# Substitutions in a minibinder against an Actinomycetota DNA-binding protein

The target is a DNA-binding protein from Actinomycetota: MERKHDLDRTRSADQAQGQRERDAQDRLMELGADRLEPRPWRPGPVPPTAVDLTQYALWRSADLTRDDLLSALALLPAARAEVEGVEIGLLFAARNEGLTWTQIAEAMGFHSPQACQQYVTRLSARQDKRT

The starting binder is: SEDEKAIESFKKLLRKIMRMIERAVERIKEDEDGDEDDDPLLIRLGLQFYNNELRRFRKFLRWLRRKNQ

Here is the predicted structure of the unmutated complex.
């Protein structure tokens, strides 16, 4: 019983977050984000990423209303998740190419290879929460 | 069309990631002296990379359905 209620609350919270993210994206597109230049990794018909949208909102921040700023803030969890996805892909590519944890830790600014590995383990565990 | 080019771009990336994962698996099978504690993490990261890009592709396909209504 309690585990079912926890799963239902988690699923409902995820739906609410997803709706807030879609609404925020739509609002920023109305405010001009639809005119952001495409990238090789984001061809023209693909809508801007949450990173793009939050950077656009910051760049335009003097022109945003309070509600528009709240919309931009609502995208920050999605923007953080996008950066974490880039980390996962780059860490995979680096290890797949034979880079050592020492080299990776130095590149990423970790105090030690062990701290880096701990971070990557926690990063990977966060990704597993998406079911 | 531009939509079809974007769809093909997603598919190309997904195939590329899968080839990287397959190479990693093949290398692990051939290198018995490798760090076995690290091998599961490597494959997990690759699958997570693939799944993240697949999720981005699915989001795009949903967006296209809304746009084409």
């Amino acid at each position: 019983m309690e585990r079912k209620h926890d799963l239902d609350r988690t699923r409902s919270a995820d739906q609410a977050q997803g709706q807030r993210e879609r609404d925020a994206q739509d609002r920023l597109m109305e405010l001009g984000a639809d005119r952001l230049e495409p990238r090789p990794w984001r061809p023209g018909p693909v809508p801007p990423t949450a990173v793009d949208l939050t950077q656009y909102a910051l760049w335009r921040s003097a022109d945003l209303t309070r509600d528009d700023l709240l919309s931009a803030l609502a995208l920050l969890p999605a923007a953080r998740a996008e950066v974490e996805g880039v980390e996962i892909g780059l860490l995979f590519a680096a290890r797949n190419e034979g880079l050592t944890w020492t080299q990776i830790a130095e590149a990423m600014g970790f105090h030690s290879p062990q701290a880096c590995q701990q971070y990557v383990t926690r990063l990977s565990a966060r990704q597993d929460k998406r079911t | 069309s531009e939509d079809e080019k974007a769809i093909e771009s997603f598919k190309k990336l997904l195939r590329k990631i899968m080839r990287m994962i397959e190479r990693a698996v093949e290398r692990i099978k051939e290198d018995e002296d490798g760090d076995e504690d690290d091998d599961p993490l490597l494959i997990r990261l690759g699958l997570q990379f693939y799944n993240n890009e697949l999720r981005r592709f699915r989001k795009f396909l949903r967006w296209l359905r809304r746009k084409n209504q």

Every structure and change in binding described here is a computed prediction, not a measurement.

## Around target Phe92 and Arg95

The first candidate makes three binder substitutions: Leu42→Lys, Leu45→Ala and Phe60→His. On the binder's second helix, Leu42 touches target Phe92, Arg95 and Asn96; Leu45 touches target Ile88, Leu91, Phe92 and Val120; and Phe60 covers the target's Pro45–Val46–Pro47 loop. The candidate is predicted to bind much worse, so the starting design remains the parent sequence. Lys42 loses target Asn96, Ala45 keeps only target Phe92, and His60 only target Val46. Reduced hydrophobic burial is the likely cost.

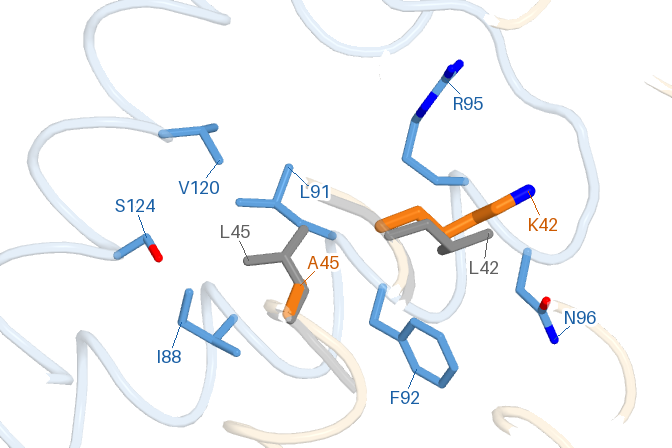
Leu45→Ala and Leu42→Lys near target Leu91, Phe92 and Arg95, with old side chains gray, new ones orange and target residues blue. Throughout, dashed lines are the polar contacts of just the one model drawn; some don't hold up in repeat predictions, and the text doesn't count them.

Next, Leu42→Asp comes with Arg23→Lys, which replaces a residue grazing target Glu97, and Glu36→Pro, at a loop position without steady contact. Predicted binding is about the same, and the parent sequence stays. Asp42 forms a salt bridge with target Arg95, which may offset the lost leucine packing.

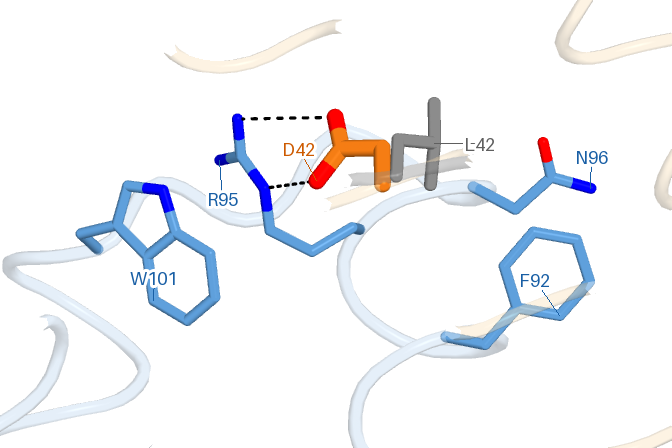
Leu42→Asp beside target Phe92 and Arg95.

Met20→Val and Ile21→Phe alter first-helix residues lying against target Phe92, while Trp63→Lys replaces a contact with target Pro47. By the model, this candidate is far less likely to bind. It cannot be placed reliably on the target, so contacts offer no explanation.

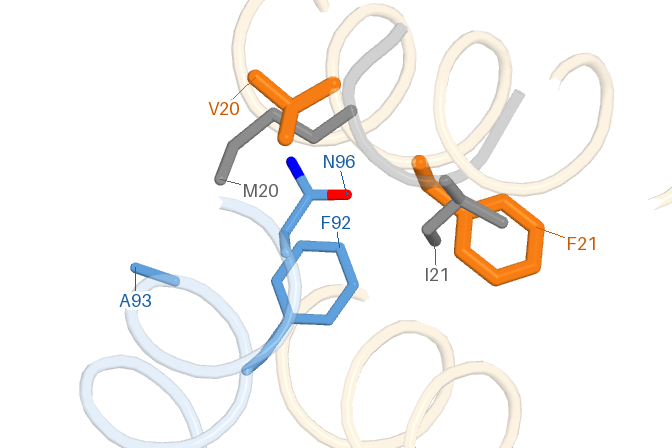
Met20→Val and Ile21→Phe near target Phe92, Ala93 and Asn96.

## Target Ser124, Asp128 and Asn96

Ala24→Ser, Arg44→Thr and Gln48→Ile come together. Ala24 brushes target Asn96, Arg44 pairs with target Asp128, and Gln48 hydrogen-bonds to target Ser124 and Asp128. The set is expected to hurt. Ser24 gains a hydrogen bond to target Asn96, but Thr44 and Ile48 lose their predecessors' polar interactions, which probably matter more.

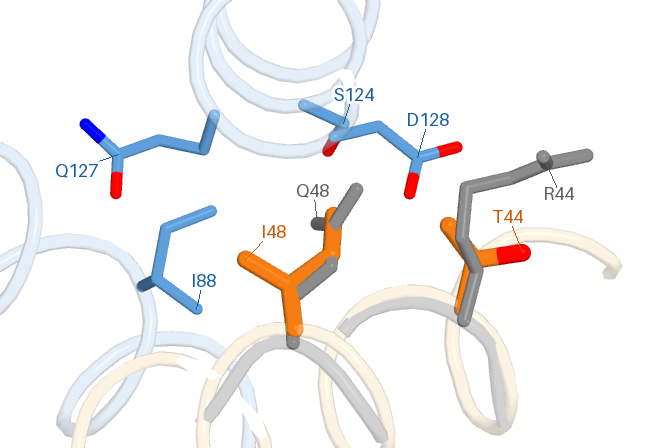
Gln48→Ile and Arg44→Thr near target Ser124 and Asp128.

Ala24→Ser returns with Gln48→Lys, Phe60→Glu and Arg66→Glu, changing the same glutamine, the loop-covering phenylalanine and an arginine skimming target Arg22. The model predicts worse binding. Lys48 bonds to the backbone of target Arg126 and Glu60 pairs with target Arg42, apparently too little to replace the glutamine's bonds and the ring's packing.

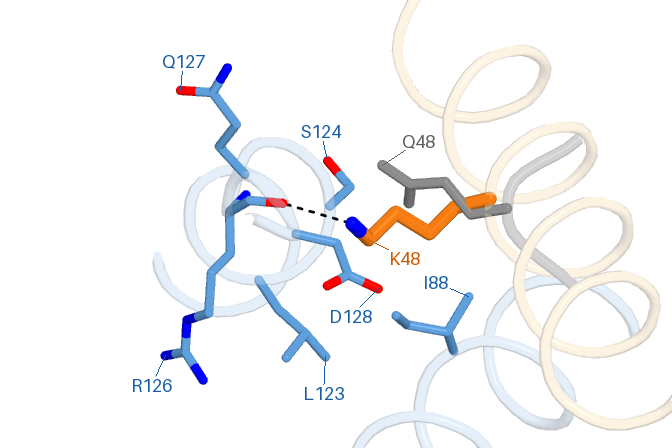
Gln48→Lys near target Ser124, Arg126 and Asp128.

Another candidate combines Glu2→Ala, Met20→Val, Glu26→Arg and Arg55→Ile. Glu2 touches target Pro45, Met20 meets target Phe92, Ala93 and Asn96, and the other two have no steady partner. It is predicted to bind better and becomes the parent sequence, carrying all four substitutions forward. Ala2 still touches target Pro45, Val20 keeps only target Phe92, and Ile55 just reaches target Thr131. These contacts do not explain the gain.

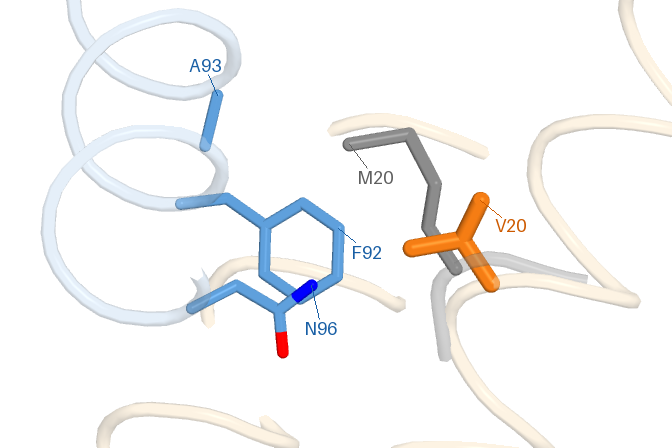
Met20→Val beside target Phe92, Ala93 and Asn96.

## The target's helical face and Trp101

Leu42→Gln, Ile55→Met and Phe60→Val change the leucine on target Phe92, the isoleucine near target Thr131 and the ring over the target's loop. Predicted binding is much worse. Gln42 loses target Asn96, Val60 loses both loop prolines, and binder Phe10 leaves target Val46. Thinner packing in two regions may be responsible.

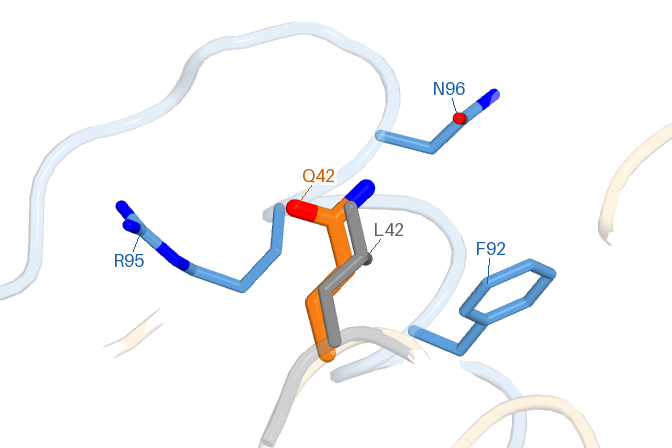
Leu42→Gln near target Phe92, Arg95 and Asn96.

Arg27→Asn, Arg44→Asn and Phe49→Asn replace partners of target Asn96, Asp128 and Gly89, respectively. Together they are expected to hurt badly. Asn27 makes no steady contact, and Asn44 bonds to target Ser124 without the salt bridge. Asn49 still meets target Gly89, but an amide probably suits this nonpolar patch poorly.

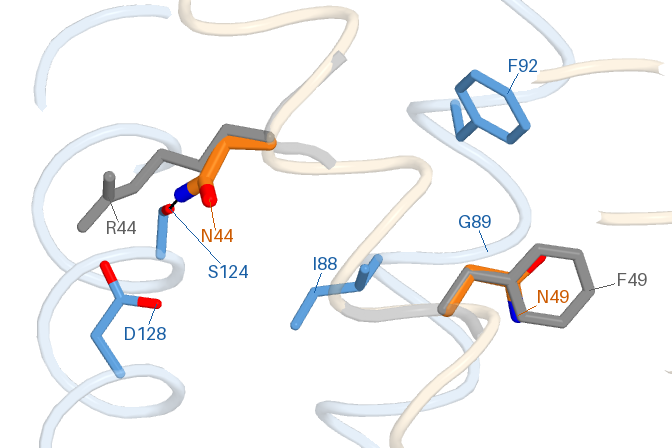
Phe49→Asn and Arg44→Asn near target Gly89, Ser124 and Asp128.

In the candidate with Asp3→Asn, Leu41→Tyr and Gly46→Leu, the outgoing leucine rests on target Trp101, while Asp3 and Gly46 only graze target Pro45 and Phe92. It is predicted to bind far worse. Tyr41 adds contacts with target Val120 and Thr121, and Leu46 settles against target Phe92, yet binder Asp38 loses target Trp101 and binder Leu45 loses target Val120. The added bulk may displace these neighbors.

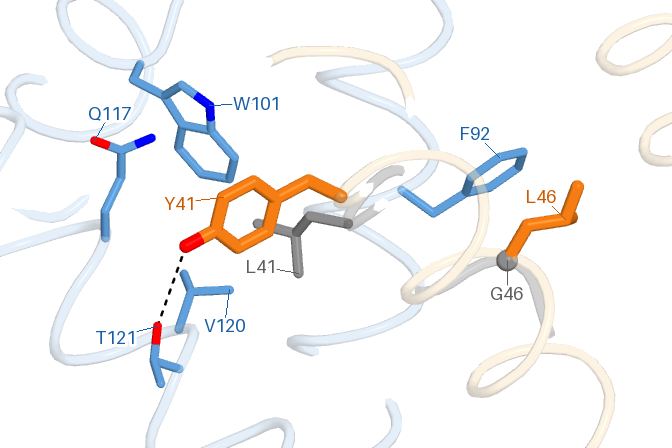
Leu41→Tyr and Gly46→Leu near target Phe92, Trp101 and Thr121.

Arg27→Lys, Asp38→Pro, Leu41→Glu and Arg44→Gln follow. Asp38 pairs with target Arg95 and shares target Trp101 with Leu41, while the arginines hold target Asn96 and Asp128. By the model, binding is less likely. Glu41 hydrogen-bonds to target Trp101 and Gln117, but Lys27 and Pro38 have no steady partners and neutral Gln44 cannot form a salt bridge. The losses seem to outweigh the gain.

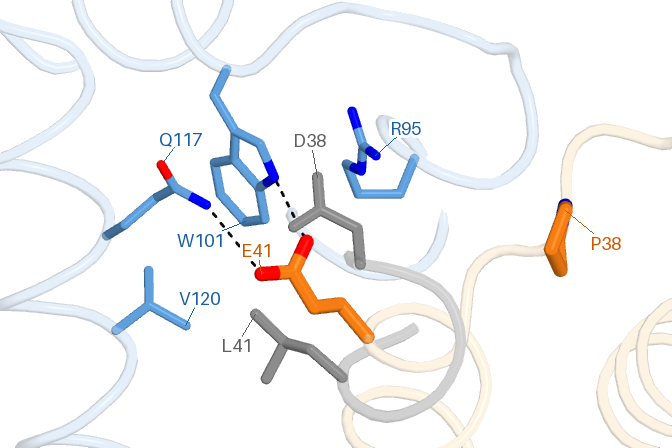
Leu41→Glu and Asp38→Pro near target Arg95, Trp101 and Gln117.

Asp38→Asn, Leu42→Ala and Gly46→Tyr alter residues facing target Phe92, Arg95 and Trp101, and Asn52→Asp changes a hydrogen-bond partner of target Gln127. This candidate is predicted to bind much worse. No dependable bound arrangement emerges, so blaming lost charge and packing around target Arg95 is only a guess.

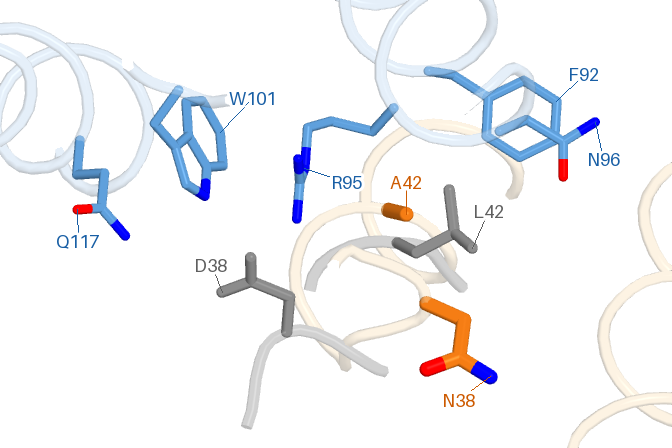
Asp38→Asn and Leu42→Ala, laid onto the parent's pose, near target Phe92, Arg95 and Trp101.

## The target's proline-rich loop and neighboring helices

Ala6→Tyr and Arg56→Val replace residues lightly touching the target's loop, while Arg44→Thr and Gln48→Arg revisit the partners of target Ser124 and Asp128. The combination is expected to hurt greatly. Tyr6 meets target Pro43, Val56 meets target Arg42, and Arg48 bonds to the target's backbone. However, neither Thr44 nor Arg48 engages target Asp128, a plausible cause.

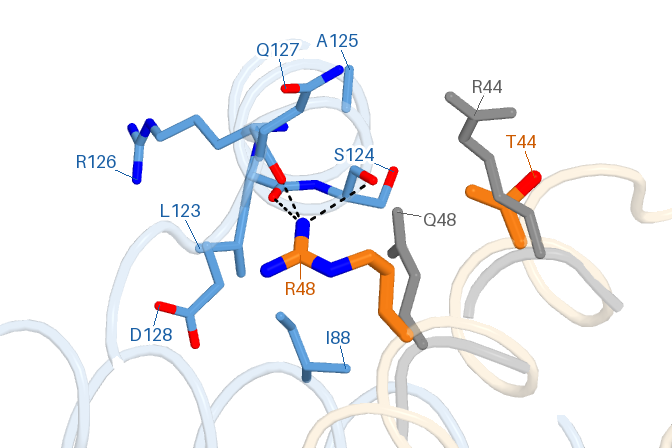
Gln48→Arg and Arg44→Thr near target Leu123, Ser124, Arg126 and Asp128.

Phe10→Asn, Leu41→Phe, Phe49→Val and Phe60→Val change residues on target Val46, Trp101, Gly89 and the loop prolines, respectively. Predicted binding hardly moves, and the parent sequence is kept. Asn10 loses contact and Val60 holds only target Val46, but Phe41 spans target Trp101, Val120 and Ser124, and Val49 meets target Ile88 and Phe92. Gains on the helices may balance losses on the loop.

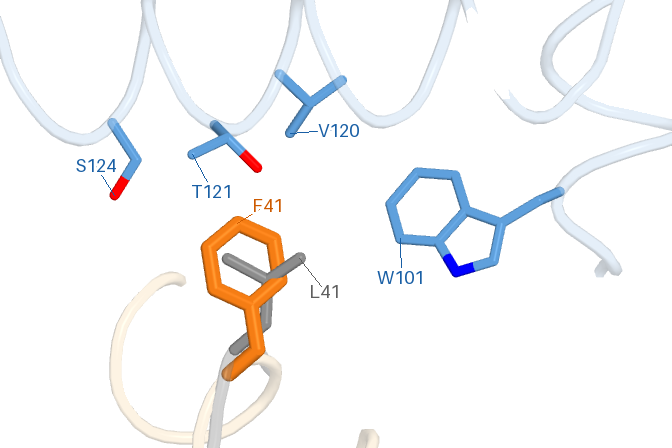
Leu41→Phe near target Trp101, Val120 and Ser124.

Arg27→Thr, Asp38→Val and Phe60→Leu replace partners of target Asn96, Arg95 and the loop. The model makes this candidate much less likely to bind. Thr27 and Val38 lack steady contacts, and Leu60 reaches only target Val46. Here loop packing and polar anchors are lost together, apparently without enough compensation.

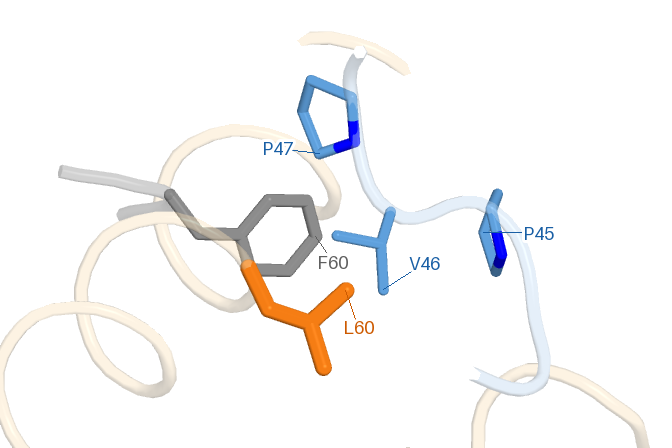
Phe60→Leu beside target Pro45, Val46 and Pro47.

Next come Ala6→Phe, Phe10→Val and Phe49→Met. Ala6 skims the target's loop, Phe10 rests on target Val46, and Phe49 on target Gly89. Much worse binding is predicted. Phe6 gains packing against target Pro43 and Val46 and Met49 adds target Phe92, but Val10 loses contact. Binder Arg27 and Leu42 also lose target Asn96 and Arg95, respectively, suggesting a costly shift in fit.

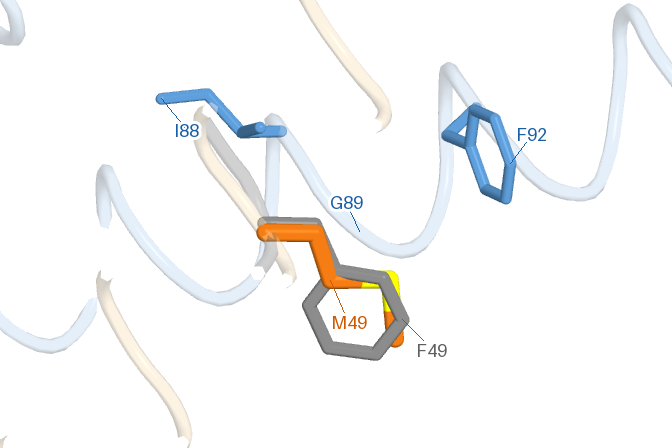
Phe49→Met near target Ile88, Gly89 and Phe92.

Arg27→Gln and Leu42→Tyr change partners of target Asn96, Ile55→Asn changes a light contact with target Thr131, and Arg66→Leu replaces a residue touching target Arg22 and pairing with target Asp26. The candidate is predicted to bind far worse. Tyr42 keeps the leucine's contacts and hydrogen-bonds to target Asn96, but Gln27 and Leu66 lose their partners. The missing arginines may be the cost, though neither is tested alone.

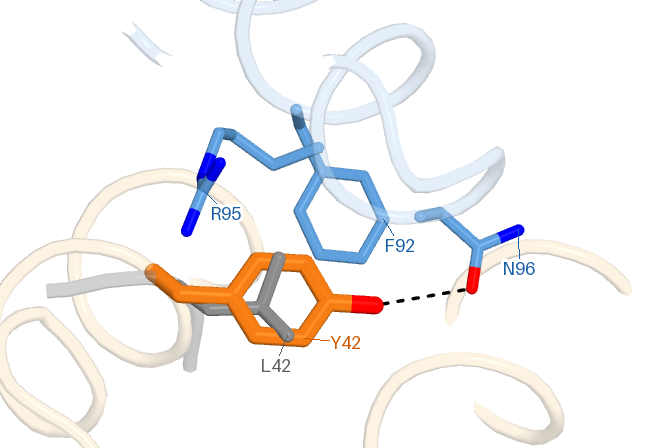
Leu42→Tyr near target Phe92, Arg95 and Asn96.

Ser9→Phe, Arg44→Lys and Arg56→Glu are tried together. Ser9 has no steady contact, Arg44 engages target Ser124 and Asp128, and Arg56 grazes target Trp41. The substitutions are expected to help, and all three enter the parent sequence. Phe9 lies against target Trp41 and Pro43, Lys44 preserves the salt bridge to target Asp128, and Glu56 pairs with target Arg42 despite nearby target Glu82. Extending onto the loop while keeping existing anchors probably accounts for the gain.

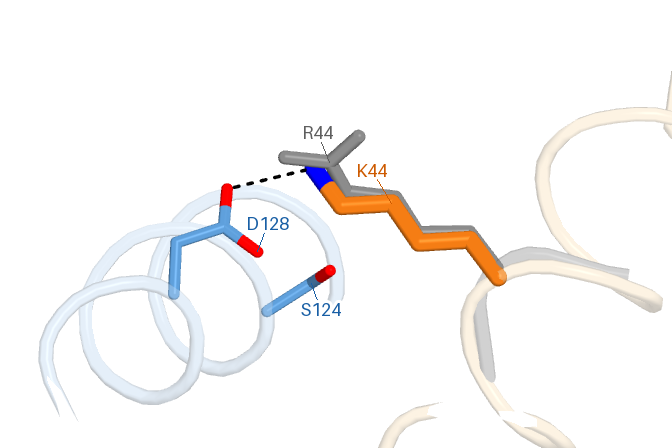
Arg44→Lys beside target Ser124 and Asp128.

## The whole interface

The best design carries Glu2→Ala, Ser9→Phe, Met20→Val, Glu26→Arg, Arg44→Lys, Arg55→Ile and Arg56→Glu, and is predicted to bind far better than the start: SADEKAIEFFKKLLRKIMRVIERAVRRIKEDEDGDEDDDPLLIKLGLQFYNNELIEFRKFLRWLRRKNQ

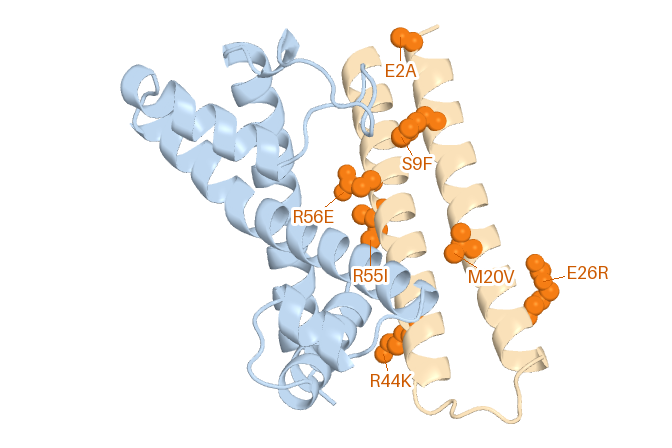
The final complex, with the target pale blue, the binder pale orange and side chains that differ from the start as orange spheres.

The predictions favor a hydrophobic center, with binder Val20, Ile21, Leu42, Leu45 and Phe49 around target Phe92, and binder Leu41 on target Trp101. Aspartate appears tolerated at binder position 42, where it pairs with target Arg95.

Around that center, they favor matched polar partners: binder Arg27 for target Asn96, binder Asp38 for target Arg95 and Trp101, binder Gln48 for target Ser124 and Asp128, and a positive charge at binder position 44. On the target's loop, they favor aromatic rings at binder positions 9, 10, 60 and 63, with binder Glu56 facing target Arg42.

They disfavor giving up these polar anchors, shrinking hydrophobic contacts without compensation, and adding bulk that dislodges neighbors. Because every candidate changes several residues, each preference remains an inference from combinations.